Side-chain swaps in a minibinder against a Campylobacter DUF5675 protein

Target, a DUF5675 family protein from an unclassified Campylobacter (possibly a single domain of it): MVKFKLKIERFISGFDWTIGEFRLINEANQPVFNGFTLEPAGSDETKSGLDKRIPQGLYNAKFEYSPRFTPKYKRNLPVLFNEFVSKDRRILIHIGNRGVDTLGCILLGDTWKPNFISNSTATTNKVFDILNDRDFEVEIINKGV

Starting binder, 63 residues: MKRPRLFRFNDTGDYLLIFEKPSGKPKIIYYDKETGKIWELESKPFPYDDEFFKRMNMKEVEL

Predicted complex (target, then binder):
Amino acid sequence: MVKFKLKIERFISGFDWTIGEFRLINEANQPVFNGFTLEPAGSDETKSGLDKRIPQGLYNAKFEYSPRFTPKYKRNLPVLFNEFVSKDRRILIHIGNRGVDTLGCILLGDTWKPNFISNSTATTNKVFDILNDRDFEVEIINKGV
Amino acid sequence: MKRPRLFRFNDTGDYLLIFEKPSGKPKIIYYDKETGKIWELESKPFPYDDEFFKRMNMKEVEL
Repeated sequence: MVKFKLKIERFISGFDWTIGEFRLINEANQPVFNGFTLEPAGSDETKSGLDKRIPQGLYNAKFEYSPRFTPKYKRNLPVLFNEFVSKDRRILIHIGNRGVDTLGCILLGDTWKPNFISNSTATTNKVFDILNDRDFEVEIINKGV
Repeated sequence: MKRPRLFRFNDTGDYLLIFEKPSGKPKIIYYDKETGKIWELESKPFPYDDEFFKRMNMKEVEL
């Protein structure tokens, strides 16, 4: 079964942040939305507790209850996981504009600066509305980072 | 290191200066016009081509 795919290309990083470009690709392999990501800095790490970005590669993503965010957002949030990065690491996609907001996770926005993305609430809600609680795939690629 | 390339973001007026090196690790300087802050950033070889610059809404400025 073909799923939606969130494709993230990380293209620039600083001391404690990484900026990427994302494309949301539907089940017919058509790009339907795009923007930018903000994550912690590298190196790529599988282990929790280091405040580092997850390794490039392919991830499963499922919308699940988050005690921290679901009551506020009134919706479940995607949790990323694969063979190497456990779901228990709680790598979420959630709202935030600056590196301090990541908490190890992936933030979405519509423009970027060093350590900043804009309009994260609107961008994230748009992506979540399109995904509509479906399971999806995330592909992360390091481009120069 | 040869000619650096300077770009201006159309929406913010911020600048991005790229020093391309044969080693594949370009030096990147970002200037935030609003705050005056300067960032020295890391990148490895990446196709900083016209398509990328269009997507990022920036225009090359002659030095």

The site on the target comprised the strand residues Phe11 to Gly14, Trp17, Glu21, Phe36 and Thr111 to Lys113, plus the loop residues Pro114, Asn115, Lys143 and Gly144. All structures and binding effects described here were predicted by computer rather than measured at the bench.

The starting binder laid its sheet against target Ile12, Trp17 and Trp112 to Pro114, with Asp14, Asp32 and Glu34 forming salt bridges to target Lys113. Its helix covered target Phe11, Glu21 and Phe36, and the preceding loop reached target Lys143 and Gly144. Every swap below was made in the binder, and each design was compared with the reference, meaning the best design up to that point.

1. Trp39Gly was predicted to impair binding. The tryptophan, on the fourth strand, had rested on target Pro114, whereas glycine made no lasting contact, and nearby Ile28 and Tyr30 lost packing too. A broad ring suits a proline surface, and removing it probably loosened the surrounding sheet. The starting binder remained the reference.

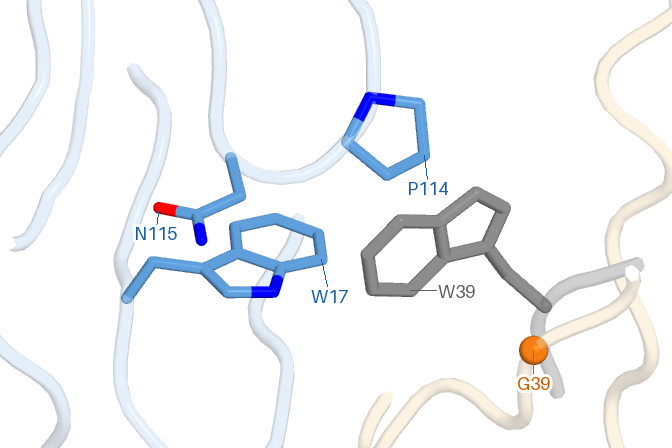
Trp39Gly near target Trp17, Pro114 and Asn115, with the old side chain gray, the new one orange and target residues blue. Dashes in these pictures mark polar contacts in a single prediction; some don't hold up in repeat predictions, and the text doesn't count them.

2. Met56His gave a predicted gain. In the helix, methionine had nestled against target Phe11, Glu21, Phe36 and Trp112. Histidine kept those neighbours and added hydrogen bonds to target Glu21 and Trp112. A polar ring seemed well matched to a pocket mixing aromatics with an acid, even though binder Glu34 lost its salt bridge. This design became the reference.

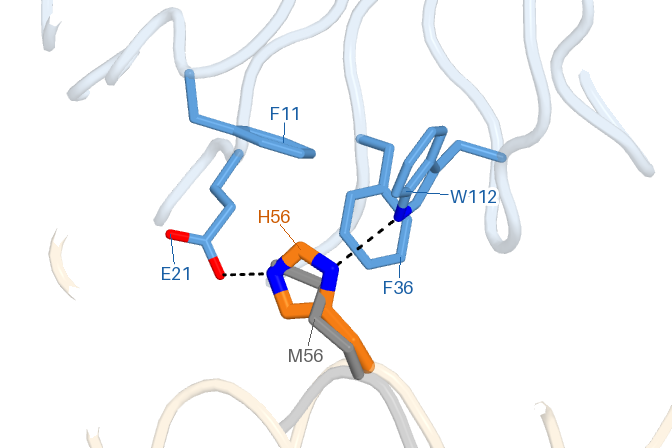
Met56His with target Phe11, Glu21, Phe36 and Trp112.

3. Ser43Ala/Phe46Gly was predicted to improve binding. Position 43, on the fourth strand, traded a hydrogen bond to the backbone of target Phe11 for packing on target Ile12. Loop position 46 gave up its contact with target Phe11, but binder Lys44 now lay against that residue and bonded to it backbone to backbone. The loop may have settled more comfortably, though neither swap could be credited alone. Both were carried forward.

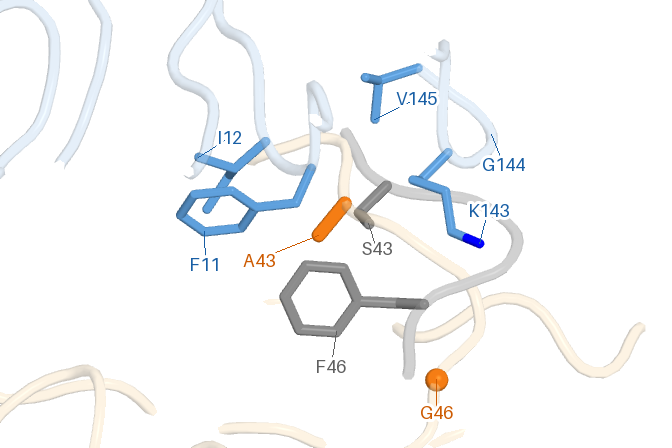
Ser43Ala/Phe46Gly with target Phe11, Ile12, Lys143, Gly144 and Val145.

4. Asp14Trp/Leu16Lys produced a large predicted loss and was dropped. No reliable binding arrangement emerged. On the second strand, Asp14 had paired with target Lys113 and Leu16 had touched target Trp112. Removing an acid while adding a base so near a target lysine was a plausible cause, although the swaps were not separated.

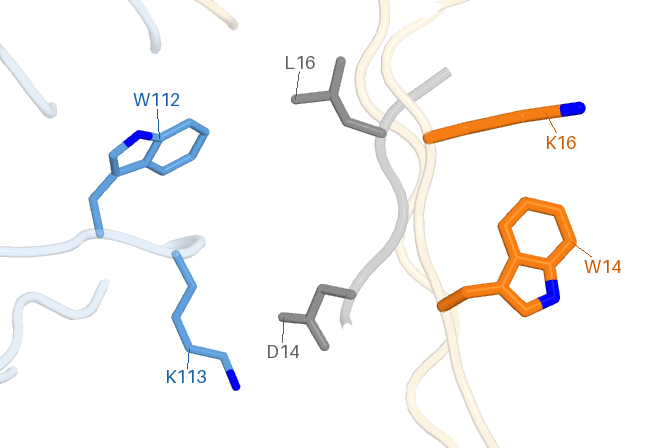
Asp14Trp/Leu16Lys, overlaid on the earlier design's pose, with target Trp112 and Lys113.

5. Phe52Ile was predicted to impair binding severely. The phenylalanine had projected from the helix onto target Phe11, and with isoleucine the complex could not be modelled with confidence. Being hydrophobic was apparently not enough, perhaps because a shorter, branched side chain cannot reproduce ring-to-ring packing. Phe52 stayed.

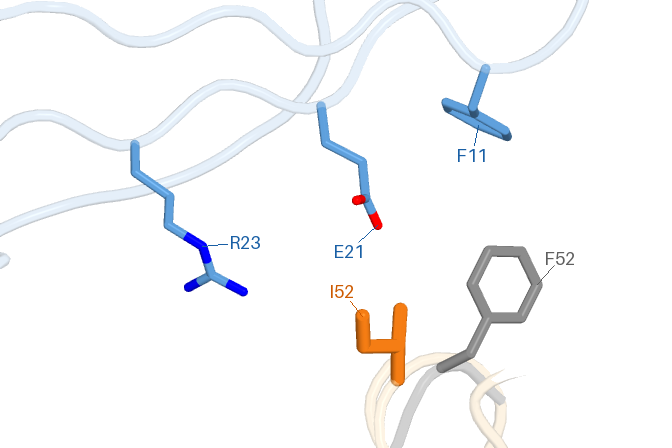
Phe52Ile, overlaid on the earlier design's pose, with target Phe11, Glu21 and Arg23.

6. Lys44Leu led to a large predicted loss. In the loop, leucine still touched target Phe11 but lost the backbone hydrogen bond to it and the packing on target Lys143. Binder Lys25 and Ala43 also lost contacts. This partly polar edge may prefer a long, flexible side chain with a polar tip, and the swap was discarded.

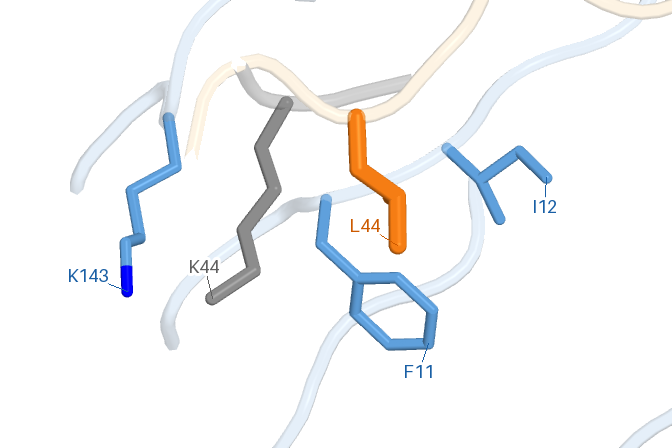
Lys44Leu with target Phe11, Ile12 and Lys143.

7. Phe9Met/Phe52Trp left predicted binding essentially unchanged. Methionine on the first strand only grazed target Trp112, where phenylalanine had packed, while tryptophan in the helix maintained contact with target Phe11. Set beside the isoleucine result, this suggested that position 52 needed an aromatic ring, although opposing effects could have cancelled. The reference stood.

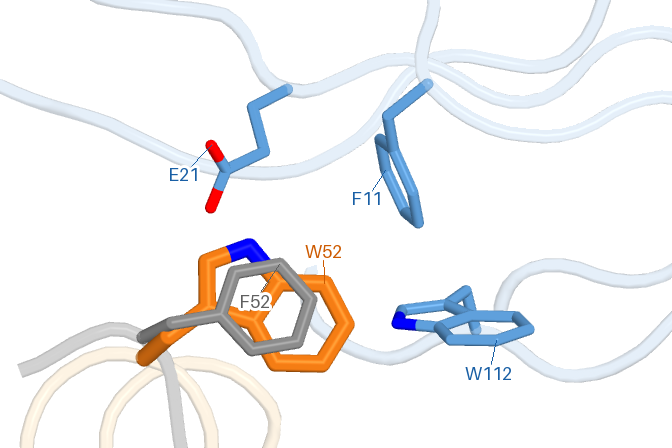
Phe52Trp with target Phe11, Glu21 and Trp112.

8. Tyr30Gly caused a large predicted loss. The tyrosine, on the third strand, had lain against target Lys113 and Pro114, and without it no dependable pose was found. Its ring probably supplied a flat surface for the lysine's carbon chain and the proline, and glycine may also have weakened the strand. Tyr30 was retained.

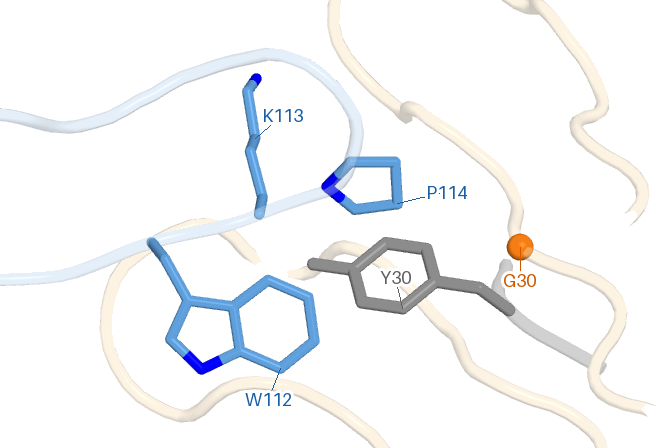
Tyr30Gly with target Trp112, Lys113 and Pro114.

9. Lys25Pro was predicted to impair binding. From the third strand, lysine had hydrogen-bonded to the backbone of target Gly144, which proline hardly reached. Proline has no hydrogen-bond donor and fits poorly in most strands, so either the missing bond or local strain could have been responsible. It was not kept.

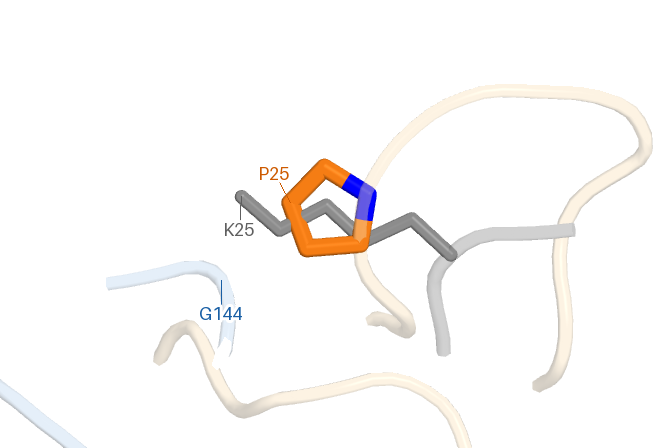
Lys25Pro with target Gly144.

10. Glu42Trp/Arg55Asn resulted in a large predicted loss. Tryptophan on the fourth strand kept the backbone bond to target Ser13 and added packing on target Ser13, Gly14 and Val145. In the helix, asparagine gave up arginine's salt bridge to target Glu21 and merely brushed target Phe36. The extra packing did not rescue the pair, but either swap could have done the damage. Both were dropped.

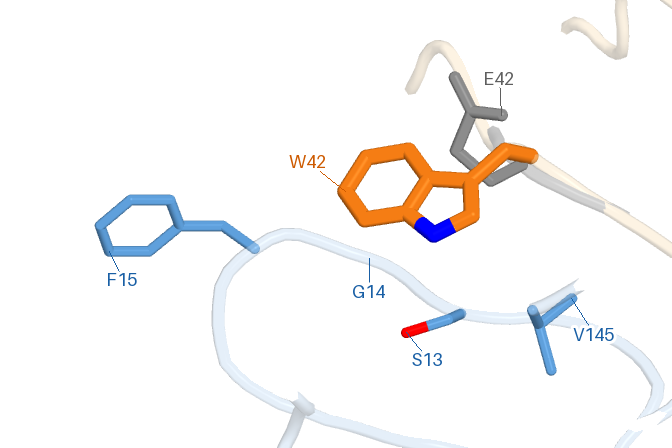
Glu42Trp with target Ser13, Gly14, Phe15 and Val145.

11. Phe9Leu/Tyr30Val was predicted to weaken binding sharply, and the reference held. The model gave no trustworthy placement once the sheet lost the rings that had covered target Trp112, Lys113 and Pro114. Design 8 made the missing tyrosine a likely contributor, but leucine's share remained unknown.

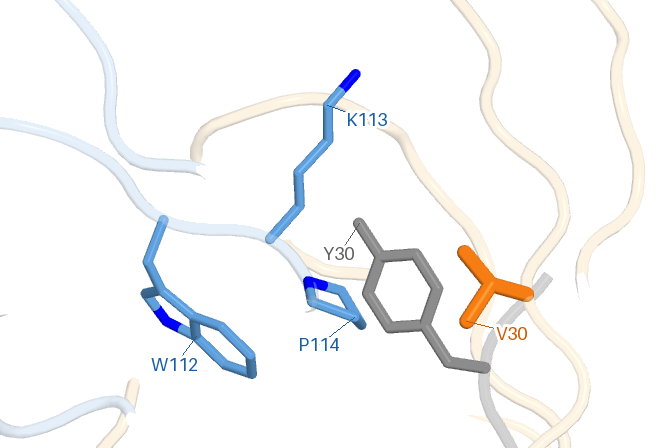
Tyr30Val with target Trp112, Lys113 and Pro114.

12. Lys44Glu brought a predicted gain. Glutamate preserved the loop's backbone bond to target Phe11 and its packing on target Phe11 and Lys143. Binder Pro47 and Tyr48 now engaged target Lys143, and Trp39 reached target Trp17, while Lys25, Glu42 and Ala43 lost contacts. A negative charge plausibly sat better beside the target lysine, though no salt bridge appeared. This became the reference.

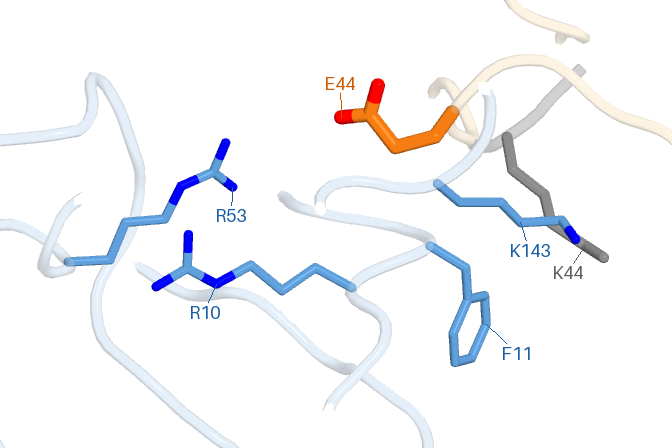
Lys44Glu with target Arg10, Phe11, Arg53 and Lys143.

13. Leu41Gln was predicted to impair binding. Leucine on the fourth strand had filled a hydrophobic patch made of target Ile12, Trp17 and Pro114. Glutamine abandoned it and only skimmed target Ser13, while binder Glu44 shifted toward target Gly144. A polar amide was presumably a poor match for that greasy surface, so Leu41 stayed.

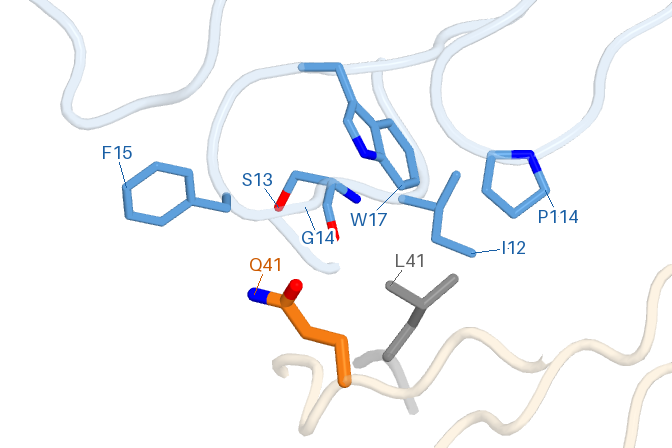
Leu41Gln with target Ile12, Ser13, Gly14, Phe15, Trp17 and Pro114.

14. Asp14Phe/Tyr30Met showed a large predicted loss and was set aside. The swaps removed both the aspartate paired with target Lys113 and the ring spanning target Trp112 to Pro114, and no convincing complex remained. This echoed earlier losses involving these sheet positions without showing which mattered more.

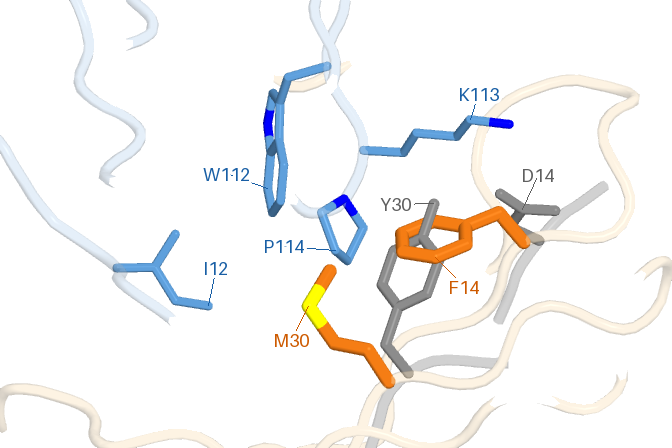
Asp14Phe/Tyr30Met with target Ile12, Trp112, Lys113 and Pro114.

15. Glu42Gln/Glu44Asp was predicted to impair binding greatly. Gln42 regained the backbone bond to target Ser13, and Asp44 added a salt bridge and a backbone bond to target Lys143. Against that, binder Leu16, Trp39 and Pro47 lost contacts. The attractive new bonds may have come at the expense of fit elsewhere, but the contacts gave no clear explanation. Neither swap was kept.

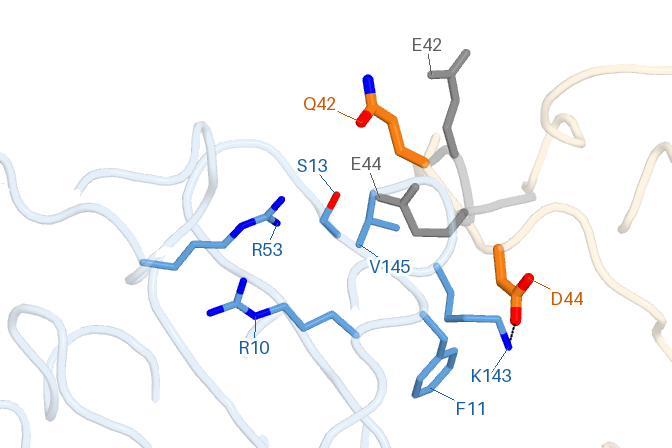
Glu42Gln/Glu44Asp with target Arg10, Phe11, Ser13, Arg53, Lys143 and Val145.

16. Glu44Lys/His56Met made no appreciable difference to predicted binding. Lysine moved onto target Gly144 and Val145, and methionine lost the hydrogen bonds to target Glu21 and Trp112, while binder Glu34 recovered its salt bridge. Reversing two earlier gains might have been expected to hurt, so their benefits probably depended on context. The reference was unchanged.

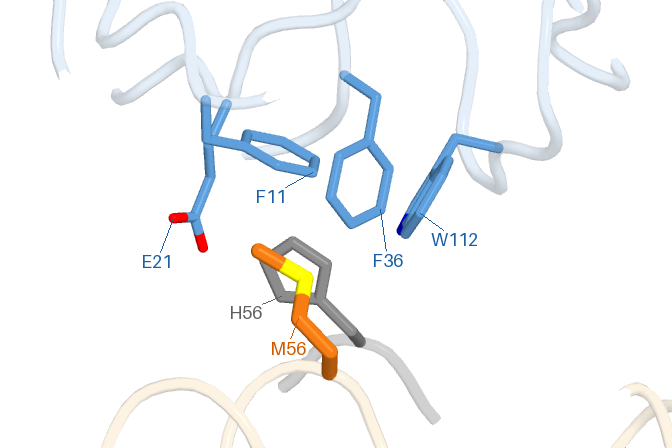
His56Met with target Phe11, Glu21, Phe36 and Trp112.

17. Glu42Asn gave a large predicted loss and was rejected. Glutamate had made only glancing contact with target Ile12 and Ser13. Asparagine formed the backbone bond to target Ser13, but binder Trp39, Pro47 and Tyr48 lost contacts. Every replacement at position 42 had removed a negative charge and accompanied a large loss, hinting at an electrostatic role that direct contacts did not reveal.

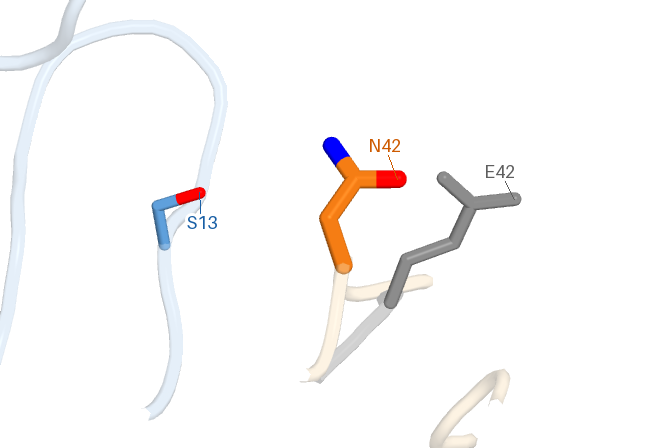
Glu42Asn with target Ser13.

18. Asp11Asn/Pro26Ile was predicted to improve binding. Loop position 11 only brushed target Thr111 before and after, and position 26 on the third strand made no persistent target contact. Elsewhere, binder Glu44 moved from target Phe11 to Gly144, and Pro47 packed on target Lys143. Isoleucine may have steadied the strand, but the contacts did not explain the gain or assign it to either swap. Both were kept.

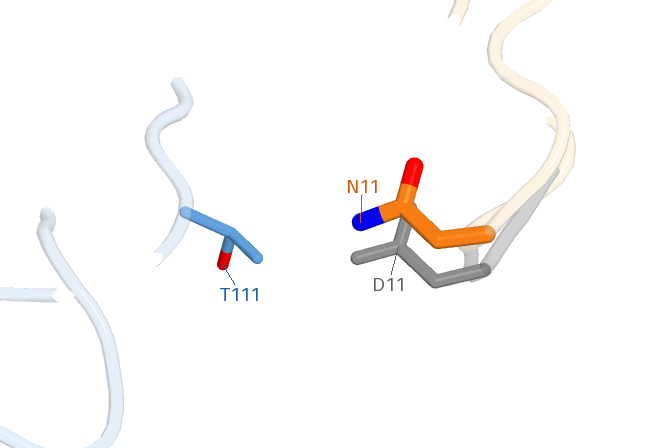
Asp11Asn with target Thr111.

Design 18 was the best overall, carrying Asp11Asn/Pro26Ile/Ser43Ala/Lys44Glu/Phe46Gly/Met56His. It had a confidently modelled interface and a large predicted gain over the starting binder.

Final sequence: MKRPRLFRFNNTGDYLLIFEKPSGKIKIIYYDKETGKIWELEAEPGPYDDEFFKRHNMKEVEL

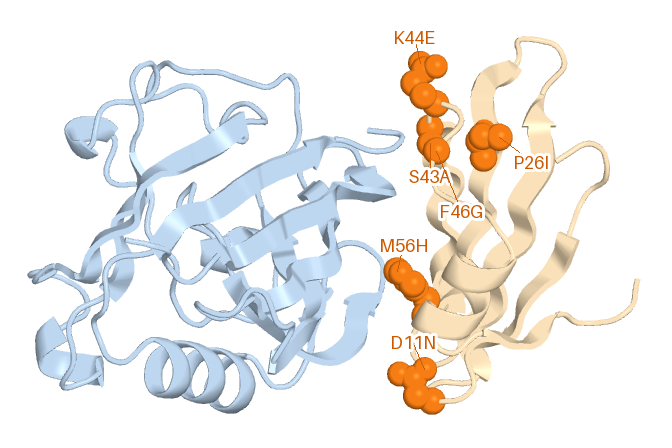
The final complex, with the target pale blue, the binder pale orange and side chains that differ from the start as orange spheres.

Taken together, the predictions favored a binder sheet with aromatic rings at Tyr30 and Trp39 covering the target's Trp112 to Pro114 stretch, and hydrophobic Leu41 against target Ile12 and Trp17. Acids surrounded target Lys113, although binder Asp14 was changed only in pairs and Asp32 and Glu34 were never swapped. In the helix, they favored an aromatic at position 52 against target Phe11 and, depending on context, histidine at 56 to combine packing with hydrogen bonds. Binder Arg55 paired with target Glu21, but its contribution was never isolated.

Around the loop, the predictions favored glutamate at binder position 42, glutamate or lysine at 44, and the small Ala43/Gly46 pair. They argued against stripping the rings from positions 30, 39 and 52, or introducing glutamine at 41, leucine at 44 or proline at 25. An added hydrogen bond or salt bridge was no guarantee of a predicted gain when contacts elsewhere were lost.